Scientist: This site on the DUF4440 domain-containing protein mixes aromatic and aliphatic side chains with a run of glycines and several charged residues. How does a 69-residue minibinder cover the greasy parts while satisfying the polar ones?

The target is: MSAPNVEIEAIEQVVATVEHSQNNELPDEFAALFRADAIWTTGGGKRLYGRDAIAAFTHQVLPGAMRETTVTFEVEHVLFIRPDVAAVKVLQTYRTPNGEEVGTPLFVMAKEDDHWHLTACQNTTVHPSPGD

The starting binder is: NDDVDKPGEAHLSPAKRSLKRRFRRLMRIFVRTNPSAEARAALFAEHDLTEDEQDEFKFELFAGVDTVR

Computed backbone of the complex, before any changes:
Amino acid sequence: MSAPNVEIEAIEQVVATVEHSQNNELPDEFAALFRADAIWTTGGGKRLYGRDAIAAFTHQVLPGAMRETTVTFEVEHVLFIRPDVAAVKVLQTYRTPNGEEVGTPLFVMAKEDDHWHLTACQNTTVHPSPGD
Amino acid sequence: NDDVDKPGEAHLSPAKRSLKRRFRRLMRIFVRTNPSAEARAALFAEHDLTEDEQDEFKFELFAGVDTVR
């Protein structure tokens, strides 16, 4: 019973570091959360394979991006595929001068050497329906 | 087609509609290729993006948020 709570807390801490690194425009902190072979599809649809590519991209685009924006990440659900592999559903909210924008990314995480790492991240942007 | 307005953009000023078209064109290029630093600067200049608009575009690429409203 206590082991799943410990693992959920550790997973939540990784997600909190995603939030912190994005809000403070810290590309190295963000990239360090990824395993060396991780894959990421960004909210804009950029497909990135490997931590080195993720780091290079993040250094390219994150500085200046959060100047008038903040983001929050909430863990909505943790599915333990194995004791050391989790699919994590996240609610992502950007607060911009134009209002709030919601994403619902999936983070697949693996625990190695007592640390949870991002291995696959697929972002999904929620778009309002036009004209309803 | 990146060069035409989309439905739901009729309320935007002509300048904002132009910016949205330029963002869609740039997004297609950046999603499909990996431009060097020099190529990125040239693309932004070719599309007449101000520094603020470049930051907005980078945010769309990173986050998928529509920055032009």
């Amino acid at each position: 019973m206590s082991a799943p709570n410990v693992e959920i807390e550790a997973i939540e801490q990784v997600v909190a570091t995603v939030e912190h690194s994005q809000n403070n425009e810290l590309p190295d902190e963000f990239a360090a959360l990824f395993r060396a072979d991780a894959i990421w599809t960004t909210g804009g649809g950029k497909r990135l394979y490997g931590r080195d590519a993720i780091a290079a991209f993040t250094h390219q685009v994150l500085p200046g991006a959060m100047r008038e924006t903040t983001v929050t990440f909430e863990v909505e659900h943790v599915l333990f595929i194995r004791p050391d592999v989790a699919a994590v559903k996240v609610l992502q909210t950007y607060r911009t001068p134009n209002g709030e924008e919601v994403g619902t990314p999936l983070f697949v995480m693996a625990k190695e050497d007592d640390h949870w790492h991002l291995t696959a991240c697929q972002n999904t942007t929620v778009h309002p329906s036009p004209g309803d | 087609n990146d060069d035409v307005d989309k439905p739901g953009e009729a309320h935007l000023s002509p300048a904002k509609r132009s910016l949205k078209r330029r963002f869609r064109r740039l997004m297609r290029i950046f999603v499909r290729t990996n431009p060097s630093a020099e190529a990125r600067a040239a693309l932004f200049a070719e599309h007449d993006l101000t520094e603020d608009e470049q930051d907005e575009f980078k945010f769309e690429l990173f986050a998928g948020v529509d920055t032009v409203r």

Colleague: It lays its third helix and tail across the site, with further contacts from around its first two helices. All structures and binding effects here are computed estimates that only experiments could confirm. Each variant is built on, and compared with, the best design so far, the incumbent.

Scientist: Does Asn34Asp + Leu61Asn in the binder do anything to binding at all?

Colleague: Yes, it is predicted to weaken it greatly. Binder Leu61 rests against target Phe57 while its backbone hydrogen-bonds to target Thr42 and Gly44; Asn34 only grazes target Lys46. The variant cannot be placed reliably. A polar amide probably suits that aromatic neighbour poorly, though either substitution could contribute.

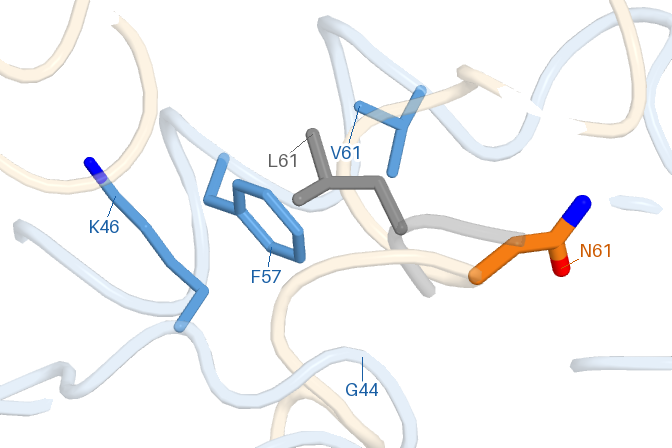
Leu61Asn is overlaid on the earlier pose near target Gly44, Lys46, Phe57 and Val61, with the old side chain gray, the new one orange and target residues blue. Throughout, dashed lines are the polar contacts of just the one model drawn; only those that persist from model to model count as bonds in the text.

Scientist: Does Phe62His + Val65Tyr make this a better binder?

Colleague: No, a far worse one in the prediction, with no dependable bound arrangement. Binder Phe62 nestles among target Gln22, Phe30, Trp40, Val61 and Leu62, and Val65, in the tail, meets target Tyr94 and Glu101. Histidine may be too polar for that pocket, or tyrosine too bulky for valine's place.

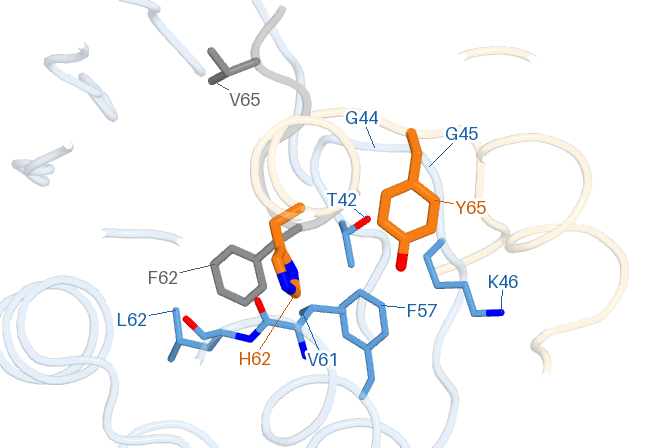
Phe62His + Val65Tyr is overlaid on the earlier pose near target Phe57, Val61 and Leu62.

Scientist: In which direction does Lys58Arg + Leu61Ser push binding?

Colleague: Steeply downward, as modelled, and the binder's placement becomes uncertain. Binder Lys58 lies against target Val61, and arginine keeps its charge and long chain. Serine removes most of the hydrocarbon that Leu61 offers target Phe57, making it the likelier cause, although it is not tested alone.

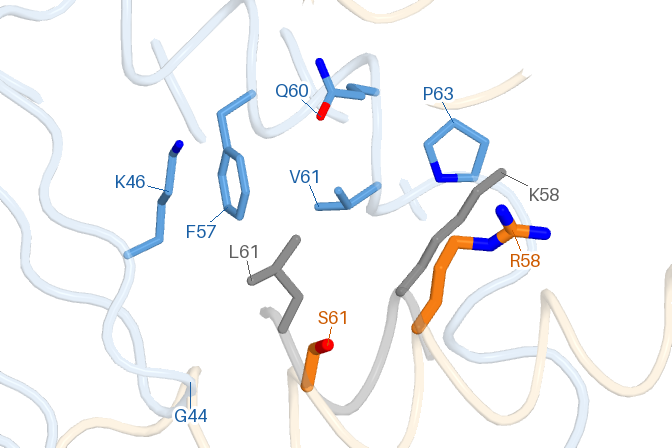
Lys58Arg + Leu61Ser is overlaid on the earlier pose near target Phe57, Gln60 and Val61.

Scientist: How does Phe30Lys compare with the incumbent in affinity?

Colleague: Its predicted affinity falls far short. Binder Phe30, in the first helix, hydrogen-bonds to target Lys46 through its backbone, which lysine could also do, so that contact does not explain why no convincing complex emerges. Perhaps the ring supports the binder's own fold.

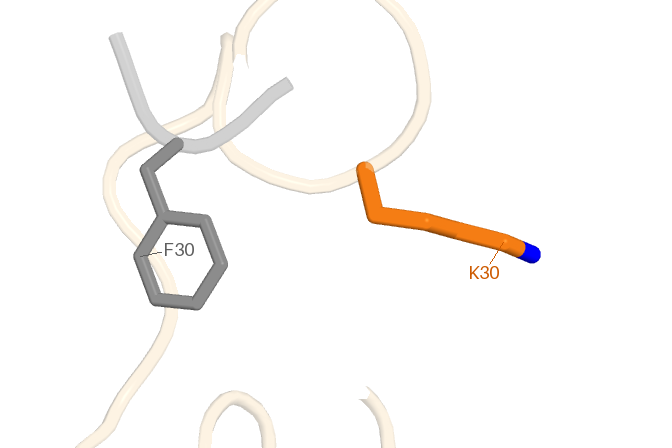
Phe30Lys is overlaid on the earlier pose, with no target residue near enough to draw.

Scientist: Is Asp52Lys better, worse or the same for binding?

Colleague: Better, by prediction, and it becomes the incumbent. Binder Asp52, in the third helix, forms a salt bridge with target Arg67; lysine gives that up and only brushes target Glu68. Those contacts hardly account for a gain. One possibility is that this acidic helix benefits from carrying less negative charge.

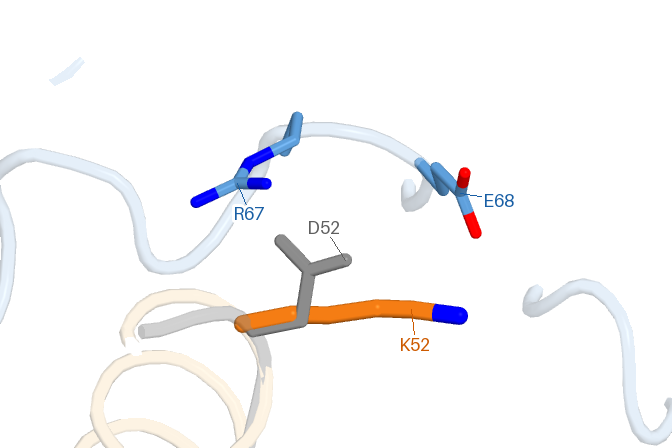
Asp52Lys is shown with target Arg67 and Glu68.

Scientist: Does Phe59Leu + Ala63Gly have any effect on binding?

Colleague: Yes, computed binding weakens sharply, leaving no trustworthy pose. Binder Phe59 covers target Ala65, Met66, Thr69 and Tyr94, and Ala63 touches the same tyrosine. Both substitutions remove nonpolar surface, and glycine also tends to loosen a helix. This pair cannot separate those effects.

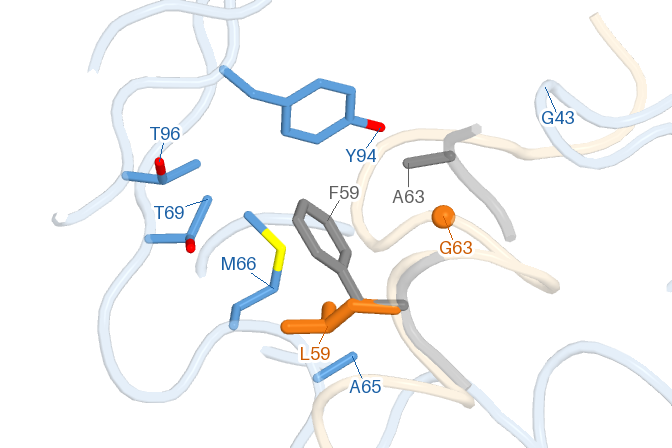
Phe59Leu + Ala63Gly is overlaid on the earlier pose near target Ala65, Met66, Thr69 and Tyr94.

Scientist: Does Val31Gln + Val65Tyr give a better binder?

Colleague: No, it is expected to be much worse, and its position on the target is unresolved. Binder Val31 sits against target Gly45, and Val65 against target Tyr94 and Glu101. Larger, more polar residues may fit these close contacts badly. Both variants containing Val65Tyr fare poorly, but each has another substitution that could be responsible.

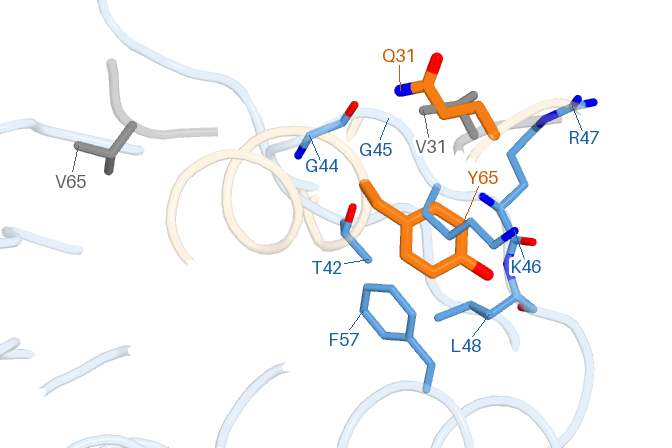
Val31Gln + Val65Tyr is overlaid on the earlier pose near target Gly44, Gly45 and Lys46.

Scientist: Which way does His47Phe move binding?

Colleague: Far downward, according to the prediction. Binder His47, in the second helix, has no persistent contact with the target, yet the variant has no credible docked position. The interface offers no explanation; an effect on how the binder's helices pack is only a guess.

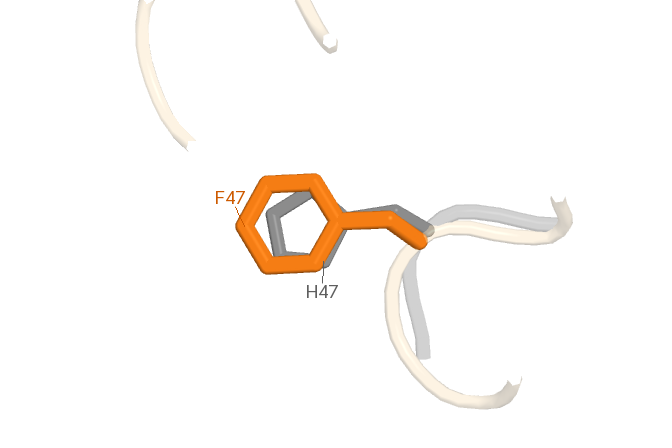
His47Phe is overlaid on the earlier pose, with no target residue near enough to draw.

Scientist: How does the affinity of Gly64Ser compare with the incumbent's?

Colleague: It is predicted to fall short. Binder Gly64, just past the third helix, lightly touches target Gly43, Gly44 and Thr125. Serine presses against Gly43 and hydrogen-bonds to its backbone and to Thr125. Those new bonds may not repay the cost of stripping water from a hydroxyl or restricting a turn that glycine makes easily.

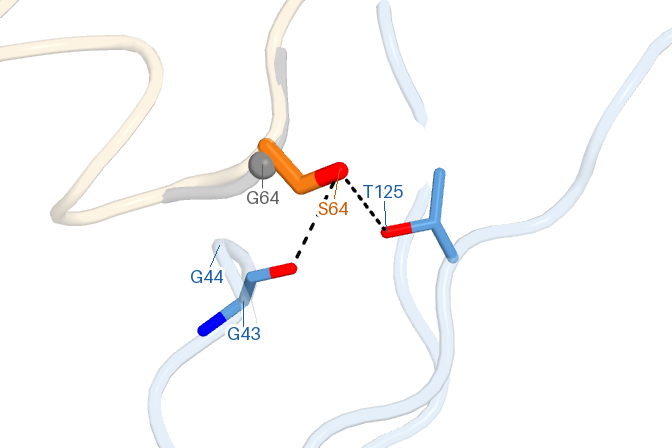
Gly64Ser is shown with target Gly43, Gly44 and Thr125.

Scientist: Is Asp55Asn better, worse or the same as the incumbent?

Colleague: Better in computed binding, so it is carried forward with Lys52. Binder residue 55 loses its salt bridge to target Arg67 but stays against target Gly64. Elsewhere, binder Lys58 gains a hydrogen bond to the backbone of target Pro63, and Phe59 reaches target Thr96. Against that, Phe62 loses touch with target Phe30, and binder Glu56 approaches the like-charged target Glu68. The neutral amide may let the helix settle more favorably overall.

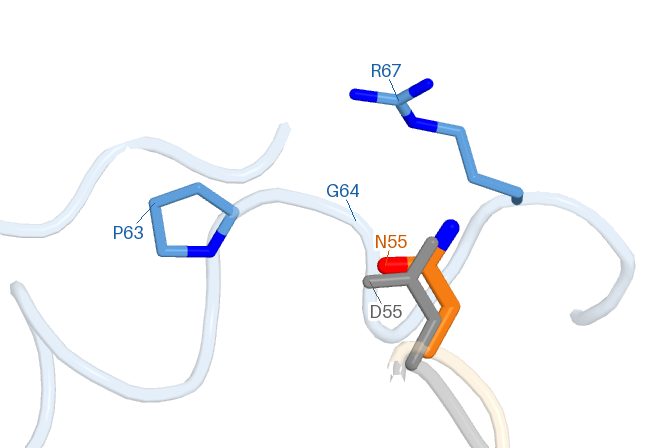
Asp55Asn is shown with target Pro63, Gly64 and Arg67.

Scientist: Does the reversal Lys52Asp do anything to binding here?

Colleague: Yes, it weakens predicted binding, so lysine stays. Binder Lys52 now forms a salt bridge with target Glu68, and aspartate trades it for one with target Arg67. Binder Glu56 no longer sits close to Glu68, but Lys58 loses its bond to target Pro63. The extra negative charge or that lost bond could be the cost.

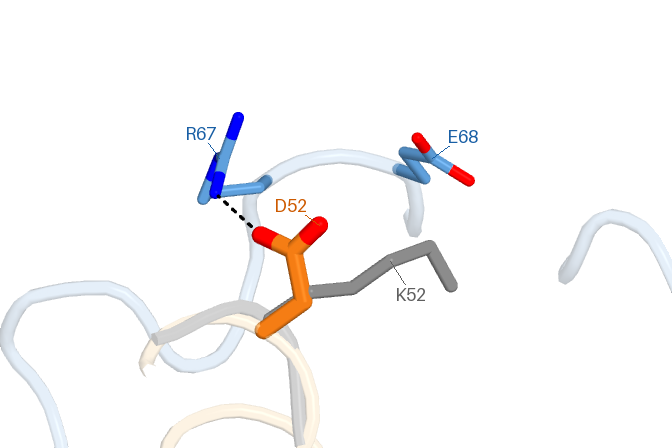
Lys52Asp is shown with target Arg67 and Glu68.

Scientist: Does Phe59Gln + Ala63Ile improve the binder?

Colleague: No, its modelled binding is about the same, and it is not kept. Glutamine gives up the ring's broad packing but still touches target Ala65, hydrogen-bonding to its backbone and to target Thr69. Isoleucine keeps alanine's contact with target Tyr94. Binder Phe62 gains target Phe30 and Phe57, while the Lys52 salt bridge disappears. Gains and losses plausibly cancel.

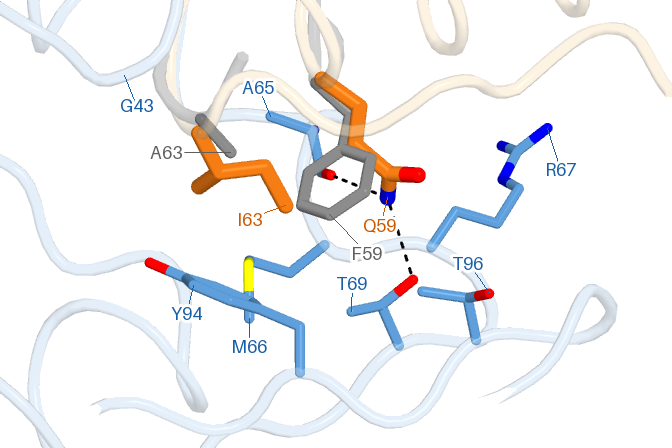
Phe59Gln + Ala63Ile is shown with target Ala65, Thr69 and Tyr94.

Scientist: In which direction does Phe62Ala push binding?

Colleague: Downward by a large predicted margin, with no reliable complex. The incumbent's Phe62 fills the space among target Gln22, Trp40, Val61 and Leu62. Alanine could still make the backbone hydrogen bond to target Gly43, but its methyl group would leave that space mostly empty. This single substitution suggests that the ring is an anchor.

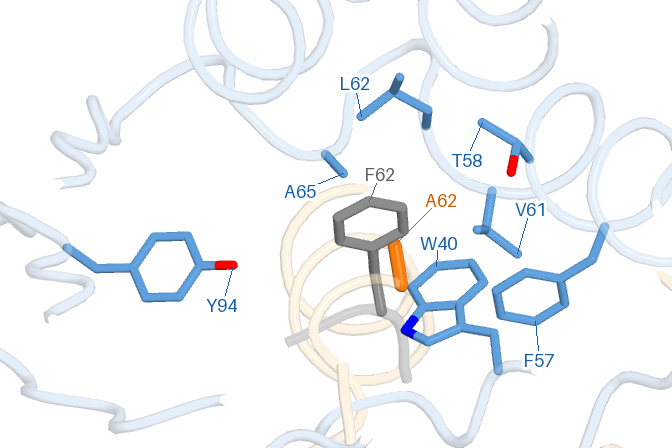
Phe62Ala is overlaid on the earlier pose near target Trp40, Phe57, Val61 and Leu62.

Scientist: How does Phe59Leu + Glu60Met measure up to the incumbent?

Colleague: It outperforms it in predicted affinity, and both substitutions are carried forward. Binder Leu59 keeps target Thr69 and Tyr94 while releasing Ala65, Met66 and Thr96. Glu60 only skims target Gly44, and methionine skims both Gly43 and Gly44. Binder Phe62 regains target Phe30, and Thr67 picks up target Thr96. Removing a charge beside the glycines may help, as may a smaller residue at 59, but neither can take sole credit. Leucine's acceptability here does cast suspicion on glycine in the earlier Phe59Leu + Ala63Gly, though the background differs.

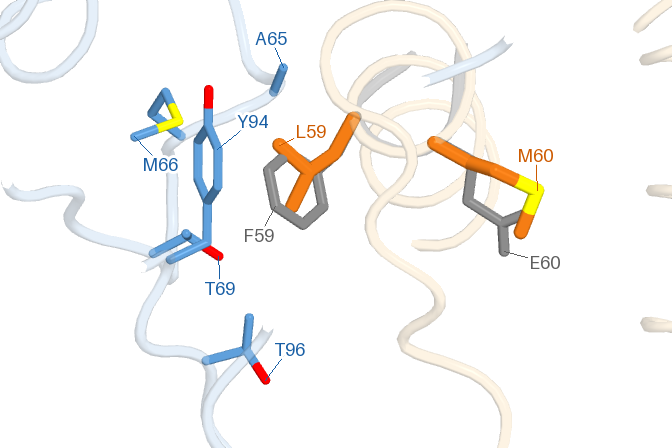
Phe59Leu + Glu60Met is shown with target Ala65, Met66, Thr69, Tyr94 and Thr96.

Scientist: Is Asn1Asp + Lys52Asp better, worse or the same?

Colleague: About the same in computed binding, so the incumbent stands. The binder's first residue makes no lasting target contact in either form, and residue 52 again switches its salt bridge from target Glu68 to Arg67.

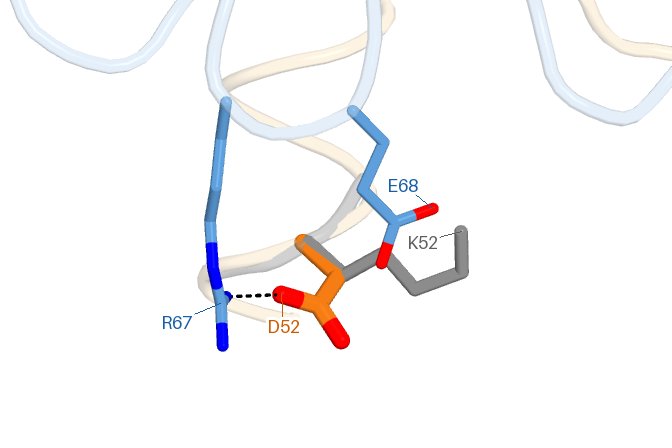
Lys52Asp is shown beside target Arg67 and Glu68.

Scientist: Does Lys52Asp alone do anything in this background?

Colleague: Not really, it is predicted to be neutral and is not adopted. The same exchange of salt bridges occurs, so there is no need to suppose that Asn1Asp hides a penalty. Lysine's advantage depends on context; perhaps, with Glu60 gone, the binder's helix tolerates another acid.

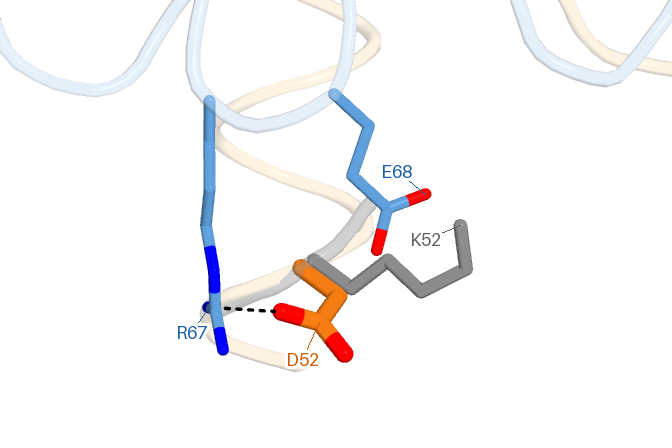
Lys52Asp is drawn with target Arg67 and Glu68.

Scientist: Does Glu56Lys make a better binder?

Colleague: No, expected binding is hardly different, so glutamate stays. Binder Glu56 has no stable target partner, and lysine only grazes target Glu68, with small packing shifts elsewhere. The close approach of those two glutamates is already absent in the incumbent, so there may be little repulsion to relieve.

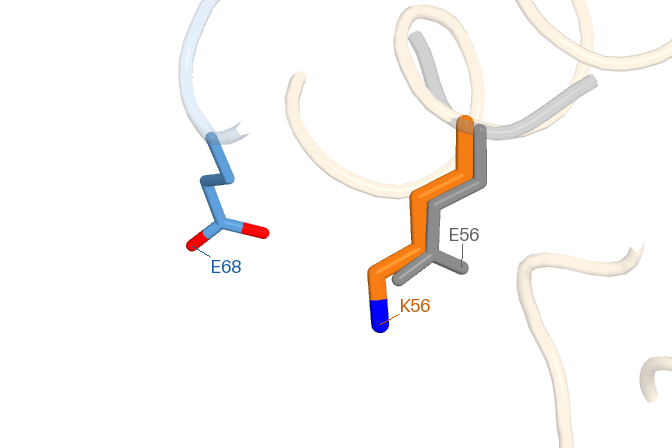
Glu56Lys is shown with target Glu68.

Scientist: Which way does Thr33Ser + Glu46Leu push binding?

Colleague: Nowhere much; the prediction stays put, and so does the incumbent. Binder residue 33, in a loop, hydrogen-bonds to target Lys46 through its backbone, which serine preserves. Residue 46, in the binder's second helix, has no regular target contact as either glutamate or leucine.

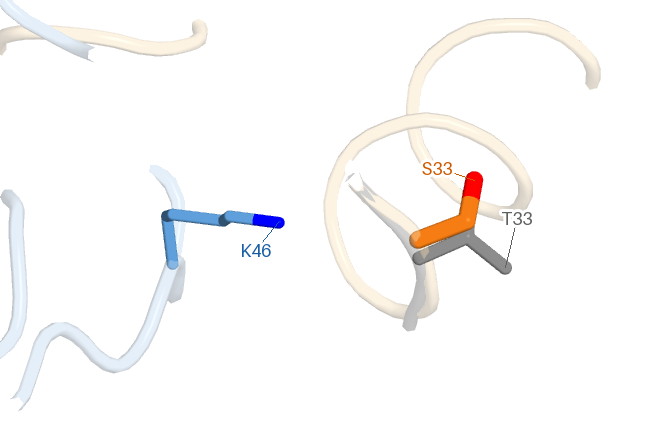
Thr33Ser is shown with target Lys46.

Scientist: How does Asp48Gly compare with the incumbent in affinity?

Colleague: It matches it closely in the prediction and is not kept. This binder loop position does not steadily engage the target before or after, and the loop apparently tolerates glycine's flexibility.

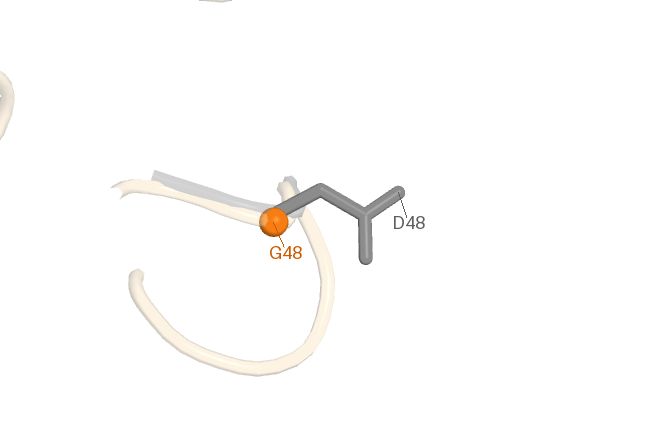
Asp48Gly is shown with no target residue near enough to draw.

Scientist: Which design comes out best overall?

Colleague: The one carrying Asp52Lys + Asp55Asn + Phe59Leu + Glu60Met. It is predicted to bind far better than the start, with a confidently modelled interface.

Its sequence is: NDDVDKPGEAHLSPAKRSLKRRFRRLMRIFVRTNPSAEARAALFAEHDLTEKEQNEFKLMLFAGVDTVR

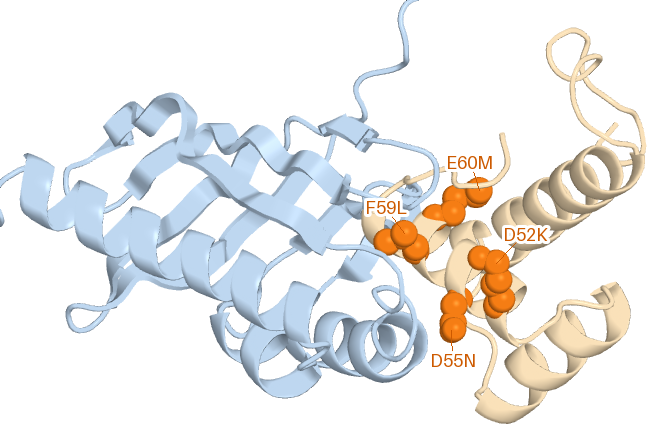
The whole final complex is shown with the target pale blue, the binder pale orange and side chains that differ from the start as orange spheres.

Scientist: What does this target want from a binder?

Colleague: The predictions favor a hydrophobic centre at the end of the third helix. Binder Phe62 supplies a large ring to the pocket around target Trp40, and Leu61 lies against target Phe57, while their backbones hydrogen-bond along target Thr42 to Gly44. Binder Leu59, Ala63 and Val65 gather around target Tyr94. Position 59 has some latitude: leucine is favored together with Met60, and glutamine is tolerated together with Ile63.

At the edge, they favor a less acidic third helix, up to a point. Neutral Asn55 beats aspartate, whereas Lys52 helps in some backgrounds and is neutral in another. The binder's Phe30 and Thr33 hold target Lys46 through their backbones, and its Arg69 pairs with target Glu101.

They disfavor alanine at binder position 62, serine at 64, lysine at 30 and phenylalanine at 47. Polar residues at 61, histidine at 62, glycine at 63, glutamine at 31 and tyrosine at 65 also look risky, though that evidence comes only from paired substitutions. An extra hydrogen bond or salt bridge is no guarantee of stronger predicted binding at this site.